The target is a mobile element protein from Gammaproteobacteria.

Target sequence: MVSLRYREKFRRALYCLAVGEGDVRDRLRGAYNQIRLLRDDEVPQGIRLEWLSILEELTRHGALIQSGVILKDALNHTLSRMRNKTARKIAERIYRIAIDLQ

Starting minibinder: MSREEKIRKVLEILEEAARRAIEELQEQGVAVNEALAMRVLRVLVEEAVEQYGDLPLEEIARITMEQFARFLEEQIEITLEELEEEEEEEQ

Here is the predicted structure of the unmutated complex.
Amino acid sequence: MVSLRYREKFRRALYCLAVGEGDVRDRLRGAYNQIRLLRDDEVPQGIRLEWLSILEELTRHGALIQSGVILKDALNHTLSRMRNKTARKIAERIYRIAIDLQ
Amino acid sequence: MSREEKIRKVLEILEEAARRAIEELQEQGVAVNEALAMRVLRVLVEEAVEQYGDLPLEEIARITMEQFARFLEEQIEITLEELEEEEEEEQ
């Protein structure tokens, strides 16, 4: 089977979640940075909606901007408001995609 | 009409209404990343064109907008859960 870029990015995201430093929110940062690099047309149609939903949920609060200055980007702002319980649920969704791709 | 042309035309029908719906939710305090929500809309259009491509474009758009409304309802539920969790910890 030919290795495809989307499989590799999800595999690397899973690695970040499993062996990354910090709590699950810190590890989600690494995972997000891997899977956000994919173009929409690279992601199989069967997982594309879930992939985009995960990206949206991880950035849903947008950047923190005060007086025209970006204090936190969208990911860090959203993670700063997120409980570890919620972060674990998102990590599980990334894990499920990564496992199904194998 | 090609699949890609159908997708583009359905998106043209929906884009303004979808953006208005997102902006209205944001004004009500619902956290939604508009750029990614619009990419979700494109995926829903692609799925609807694949499943219902024999229907008129306006009917495909109506079906898609119903699916997008369910996506937006999920964003509302996430916001409500966040607010409930904050209230529980303050007590």

All structures and binding outcomes here are computed predictions, not measurements.

Trial 1 makes V43P, E46Q and E82Q in the starting binder. In helix 2, Val43 rests on the target's Arg48 and Leu49, and Glu46 pairs with that arginine. In helix 3, Glu82 holds target Arg60 and His61. Introduce these substitutions and what you get is a large decline in predicted binding. Gln46 keeps only a hydrogen bond, and Gln82 loses its partners. Lost salt bridges and a proline inside a helix are both plausible causes.

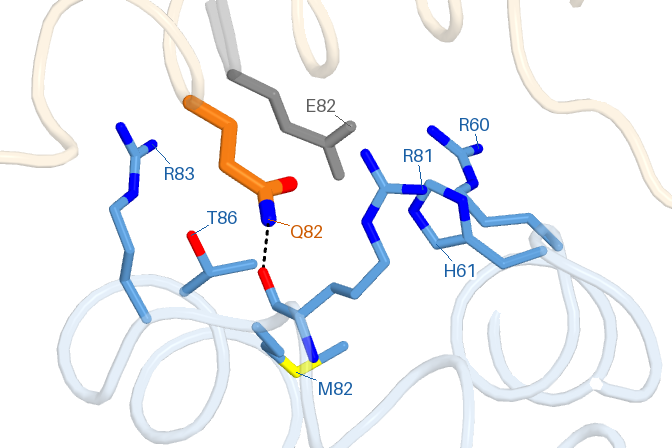
E82Q near target Arg60, His61 and Arg81, with the old side chain gray, the new one orange and target residues blue. Here and below, any dashes link polar atoms that lie close in one sampled model; the text follows the consensus of the predictions, so the two can differ.

Trial 2 tries V32E, R39S and E89D. The binder's loop residue Val32 grazes the target, Arg39 pairs with target Asp40 and leans on Leu52, and Glu89 pairs with target Arg83. The predicted call: far worse. No reliable bound arrangement emerges, so losing the Asp40 salt bridge is only a suspect.

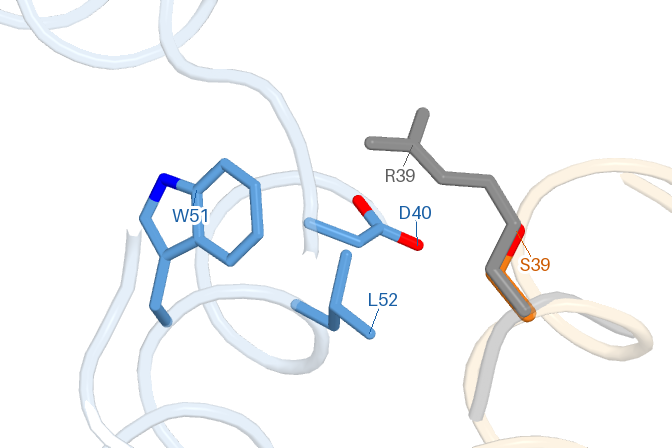
R39S overlaid on the earlier pose, beside target Asp40, Trp51 and Leu52.

Trial 3 combines N33H, R39H and E89Y, changing the same partners of target Asp40 and Arg83, plus the loop's Asn33, which hydrogen-bonds to target Glu56 and Thr59. Where these substitutions are made, predicted affinity falls steeply. Again the binder cannot be placed with confidence. Both trials remove Arg39 and alter Glu89, so neither isolates a cause.

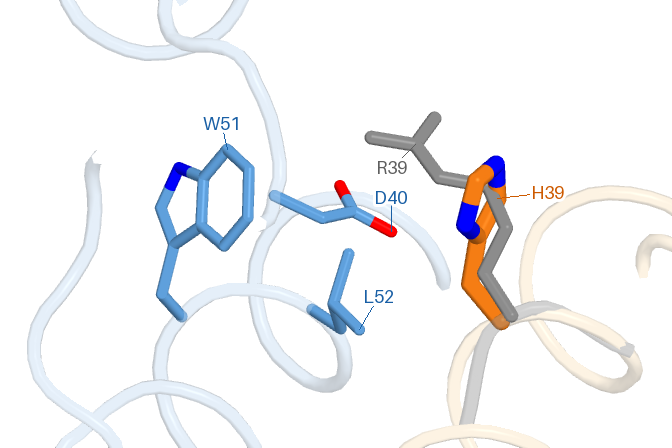
R39H overlaid on the earlier pose, beside target Asp40, Trp51 and Leu52.

Trial 4 puts F71E and I78T in helix 3, where Phe71 lies against target Glu56 and Ile78 against target Glu57 and Arg60. This pair within the binding region strongly disfavors modelled binding. Both new side chains hardly reach the target, and binder Ala31, Gln75 and Thr79 lose hydrogen bonds to Arg60. The larger nonpolar residues may have helped seat the helix.

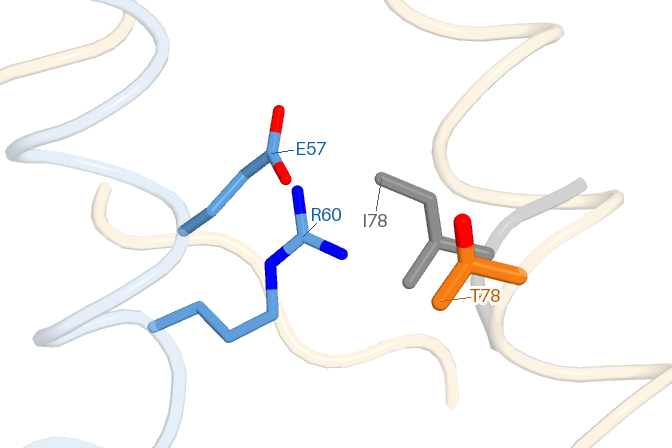
I78T beside target Glu57 and Arg60.

Trial 5 brings L44I, Q75R and E85D. Binder Leu44 touches target Leu49, while Gln75 and Glu85 have backbone hydrogen bonds with target Arg60 and Arg83, respectively. Introduce these and you get an improvement in predicted binding. Arg75 hydrogen-bonds to target Ser53, lies along Glu56 and Glu57, and forms a salt bridge with Glu56. Asp85 adds a salt bridge to Arg83, and binder Val32 gains a backbone bond to Arg60, though Ile44 only brushes Leu49. Better charge matching probably outweighs Arg75's closeness to positive Arg60. All three substitutions carry forward into the working design.

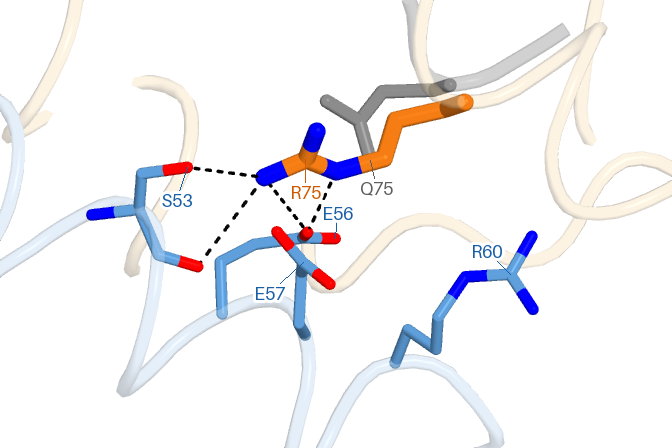
Q75R among target Ser53, Glu56, Glu57 and Arg60.

Trial 6 tests L36S and T79D. Leu36, in helix 2, sits against target Leu55 and Glu56, and binder Thr79 hydrogen-bonds to target Arg60. The computed call: worse. Asp79 gains a salt bridge to Arg60, but binder Glu82 lets go of Arg60 and His61, and Ser36 misses Leu55. The new charge pair may merely replace an old one while nonpolar packing shrinks.

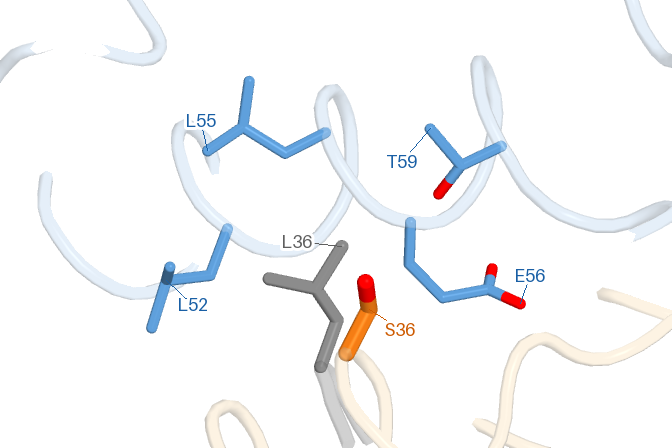
L36S near target Leu52, Leu55, Glu56 and Thr59.

Trial 7 makes N33S, E47H and T79W. Binder Asn33 bonds to target Glu56 and Thr59, Glu47 skims target Gln45 and Leu49, and Thr79 bonds to target Arg60. With these in place, expected affinity slips. Ser33 loses Thr59, Trp79 finds no stable contact, and binder Arg75 sheds some hydrogen bonds. A thinner polar network is the likely cost.

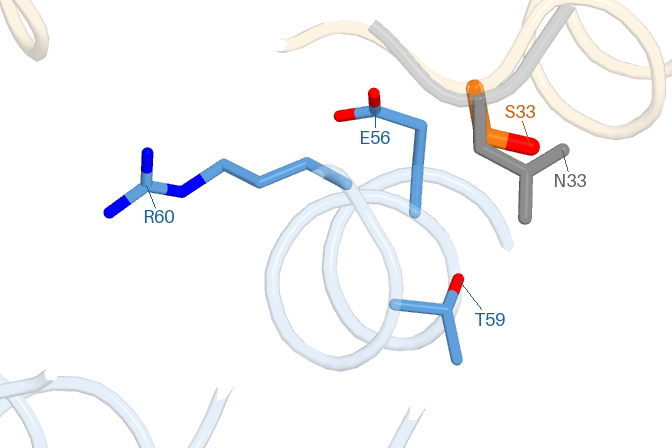
N33S beside target Glu56, Thr59 and Arg60.

Trial 8 pairs V32I with R75Q. Binder Val32 meets target Arg60 backbone to backbone, and Arg75 spans target Ser53, Glu56, Glu57 and Arg60. These substitutions are predicted to disfavor binding. Ile32 preserves its bond, whereas Gln75 retains only the backbone bond with Arg60. That points to the missing arginine, although it is not changed alone.

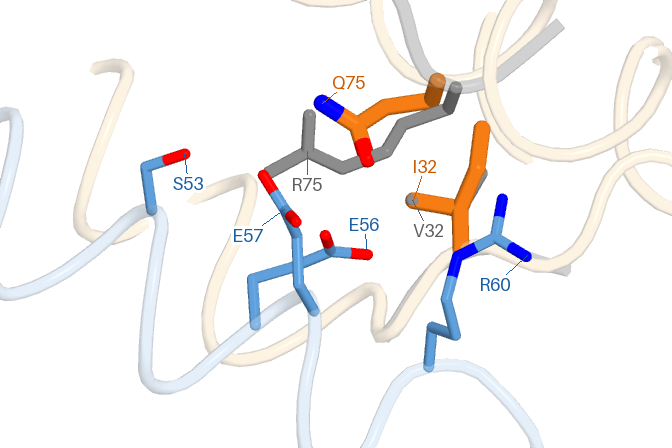
R75Q and V32I with target Ser53, Glu56, Glu57 and Arg60.

Trial 9 applies A31D, N33L and A37S. In the binder's loop, Ala31 nestles against target Arg60 and His61 and Asn33 bonds to target Thr59; nearby Ala37 grazes target Glu56. Introduce the three and predicted binding declines sharply. Asp31 gains a hydrogen bond to His61 and a salt bridge to target Arg81, but Leu33 loses the Thr59 hydrogen bond and Val32 its backbone bond. The loop's fit may matter more than added contacts.

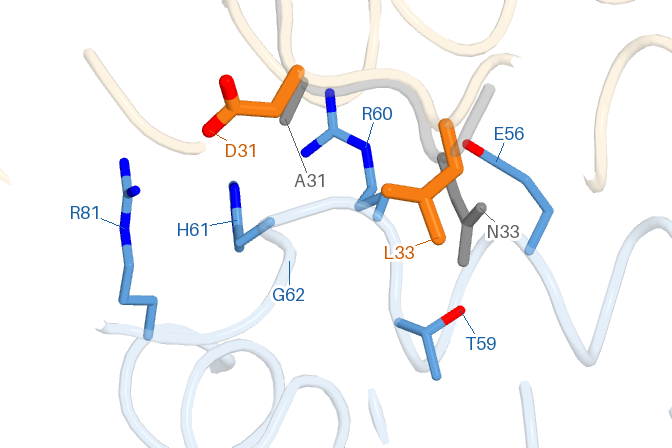
A31D and N33L near target Glu56, Thr59, Arg60, His61 and Arg81.

Trial 10 uses A31K and E47D, changing the alanine against target Arg60 and His61 and the glutamate skimming target Gln45 and Leu49. The predicted call: little difference. Lys31 keeps alanine's contacts, and Asp47 hydrogen-bonds to Gln45, perhaps offsetting the backbone bonds that binder Val32 and Arg75 lose. Neither substitution is kept.

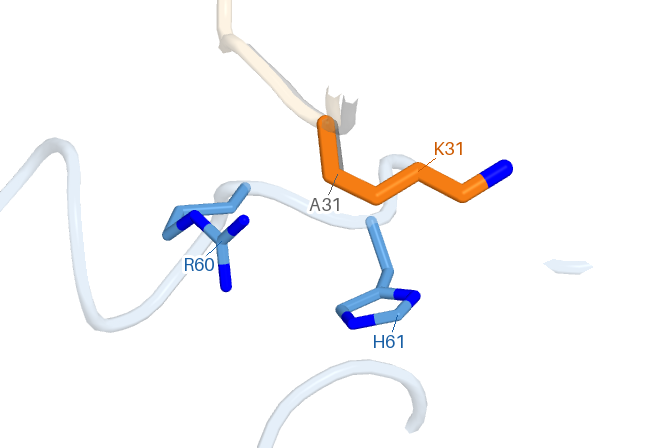
A31K beside target Arg60 and His61.

Trial 11 joins N33H with E82K. Binder Asn33 engages target Glu56 and Thr59, while Glu82 holds target Arg60 and His61. Where both are made, modelled affinity drops a long way. His33 keeps and extends its contacts, but Lys82 loses its partners and sits near positive target Arg81, whose salt bridge to binder Glu86 disappears. Charge reversal in this basic patch seems the likelier cause.

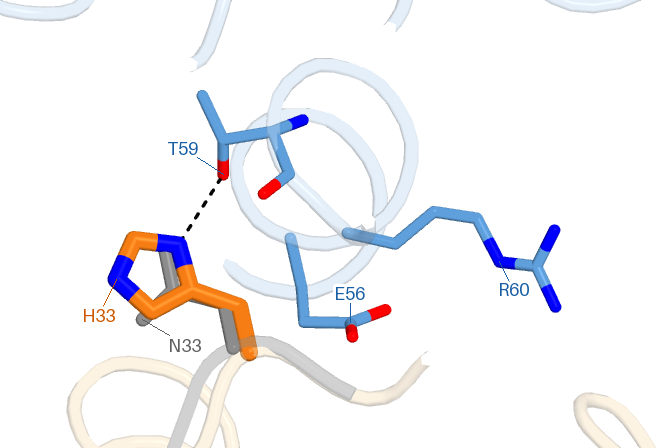
N33H beside target Glu56, Thr59 and Arg60.

Trial 12 makes A31R, L36R and V40F. Binder Ala31 touches target Arg60 and His61, Leu36 covers target Leu55 and Glu56, and Val40 meets target Leu49 and Leu52. Together, these substitutions strongly disfavor predicted binding. There is no dependable bound structure to inspect, but three larger side chains could plausibly crowd the interface.

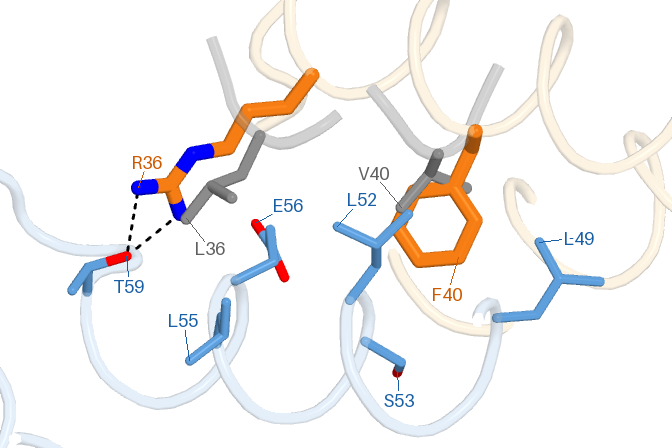
L36R and V40F with target Leu49, Leu52, Leu55 and Glu56.

Trial 13 tries I78E and E89K. Binder Ile78 rests on target Glu57 and Arg60, and Glu89 by now only brushes target Arg83. Introduce these and you get essentially no shift in computed binding. Glu78 pairs with Arg60 but sits close to negative Glu57, so attraction and repulsion may cancel. Lys89 makes no lasting contact, suggesting this position contributes little. The working design stays.

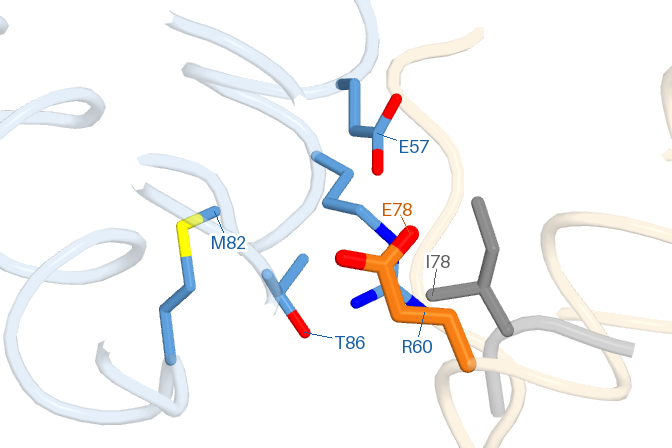
I78E near target Glu57, Arg60, Met82 and Thr86.

Trial 14 changes helix 2 with L36N and E47R. Leu36 lies on target Leu55 and Glu56, and Glu47 lightly touches target Gln45 and Leu49. The modelled call: about the same. Arg47 stays peripheral, while Asn36 gives up Leu55 but hydrogen-bonds to target Thr59. That bond, which serine here lacked, may compensate. Neither substitution carries forward.

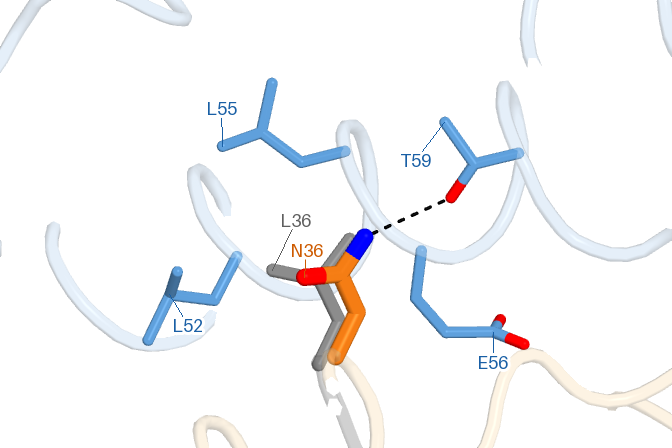
L36N near target Leu52, Leu55, Glu56 and Thr59.

Trial 15 combines E46P and F71Y. Binder Glu46 pairs with target Arg48, and Phe71 covers target Ser53 and Glu56. Where these are made, predicted affinity slips. Pro46 loses the salt bridge and may strain helix 2. Tyr71 hydrogen-bonds to Glu56, but neighboring binder Arg75 loses its bonds to Ser53, so the hydroxyl may disturb an existing network.

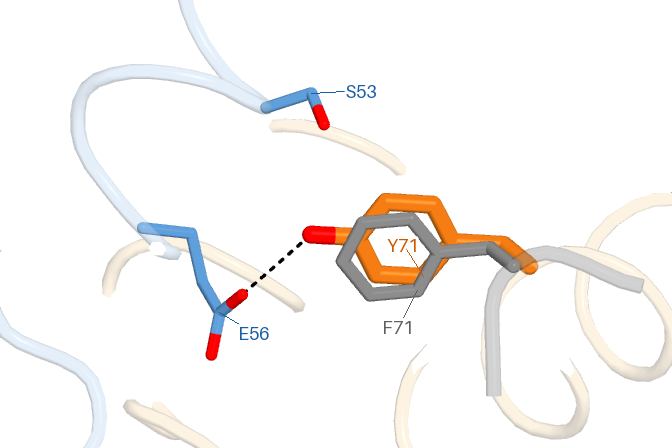
F71Y beside target Ser53 and Glu56.

Trial 16 tests N33D, R75E and T79S. Binder Asn33 and Arg75 both engage target Glu56, and Thr79 bonds to target Arg60. This set within the binding region is predicted to disfavor binding heavily. Asp33 and Ser79 preserve their hydrogen bonds. Glu75 pairs with Arg60, but abandons target Ser53 and faces Glu56 with a like charge. Extra acids beside that glutamate probably repel it.

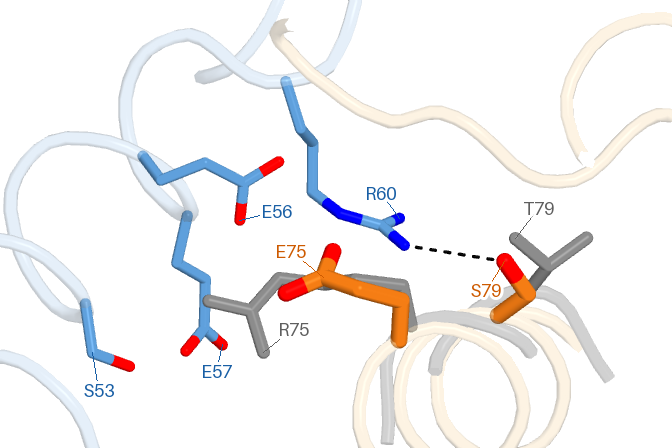
R75E and T79S with target Ser53, Glu56, Glu57 and Arg60.

Trial 17 makes R75M and E89W. Binder Arg75 bonds to target Ser53 and Glu56, while Glu89 scarcely reaches target Arg83. Introduce the pair and expected binding declines. Met75 still touches target Glu57 and Arg60 but loses Ser53 and Glu56, and Trp89 has no settled partner. Length alone apparently cannot replace arginine's charge and hydrogen-bond donors.

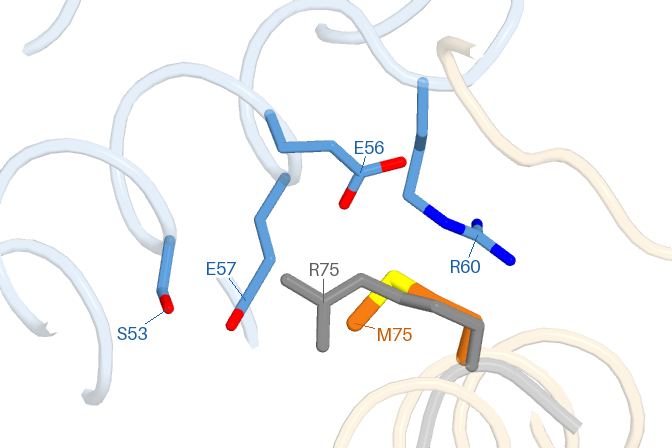
R75M among target Ser53, Glu56, Glu57 and Arg60.

Trial 18 pairs V43A with I78L. Binder Val43 rests on target Arg48 and Leu49, and Ile78 on target Glu57 and Arg60. The predicted call: better. Both new residues keep those partners, and binder Arg3 and Glu46 gain hydrogen bonds with target Gln45, though Val40 leaves Leu49. Alanine and leucine suit helices better than beta-branched valine and isoleucine, which may help the binder settle. Their contributions cannot be separated, and both join the working design.

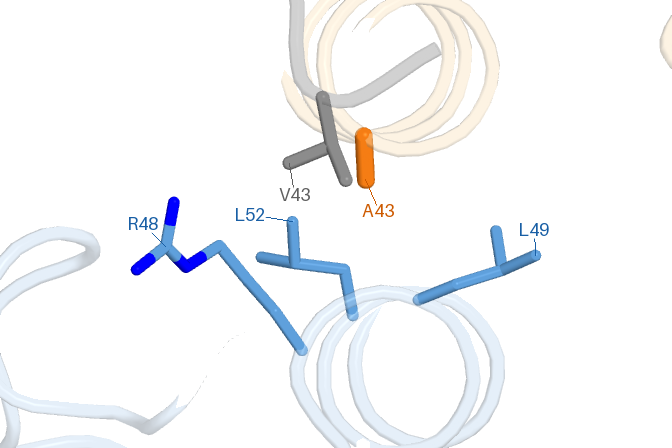
V43A beside target Arg48, Leu49 and Leu52.

Trial 19 applies A37D, E46Q and F71V. Binder Ala37 grazes target Glu56, Glu46 holds target Gln45 and Arg48, and Phe71 covers target Ser53 and Glu56. Where these are made, computed affinity falls. Asp37 presses a negative charge against Glu56, Gln46 trades the Arg48 salt bridge for a hydrogen bond, and Val71 loses steady contact. Any of these could outweigh the new contacts that binder Glu47 and Glu50 make with Gln45.

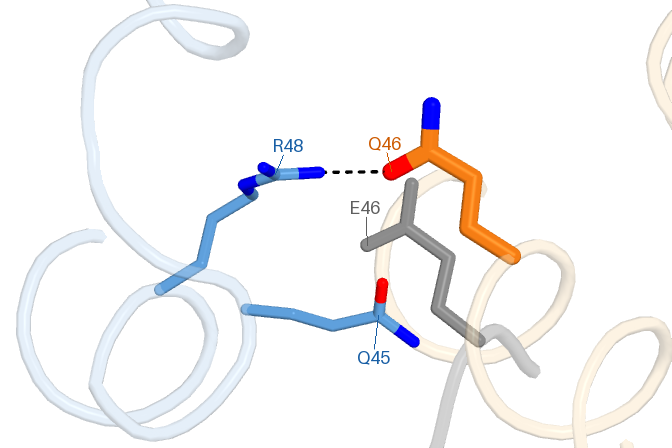
E46Q beside target Gln45 and Arg48.

The best design is therefore the one from trial 18, carrying V43A, L44I, Q75R, I78L and E85D. It is predicted to bind far better than the start, with a confidently modelled interface.

Final sequence: MSREEKIRKVLEILEEAARRAIEELQEQGVAVNEALAMRVLRAIVEEAVEQYGDLPLEEIARITMEQFARFLEERIELTLEELEDEEEEEQ

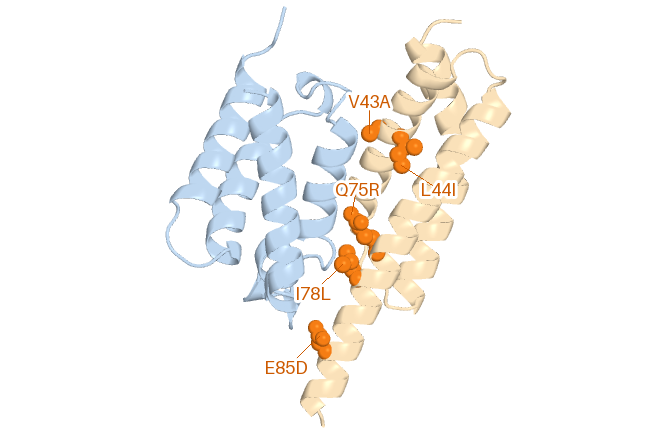
The final complex, with the target pale blue, the binder pale orange and side chains that differ from the start as orange spheres.

For this target, the predictions favor matching charge patch by patch. The best-supported choice is arginine at binder position 75, reaching target Ser53, Glu56 and Glu57; variants with glutamine, methionine or glutamate there all fare worse. Farther along helix 3, acidic Glu82, Asp85 and Glu86 suit the target's Arg60, Arg83 and Arg81. On helix 2, the favored design keeps Arg39 opposite target Asp40 and Glu46 opposite target Arg48.

Between these charges, the predictions favor small to medium nonpolar residues at binder positions 36, 40, 43 and 44, over target Leu49, Leu52 and Leu55, although asparagine appears tolerable at 36. They also favor the packing of binder Phe71 and Leu78, and hydrogen bonds from Thr79 and the loop at 31 to 33 around target Thr59 and Arg60.

Since every trial changes several residues, the warnings are inferences: avoid proline in helix 2, combined bulk at binder positions 36 and 40, new acids beside target Glu56, and positive charge at binder position 82.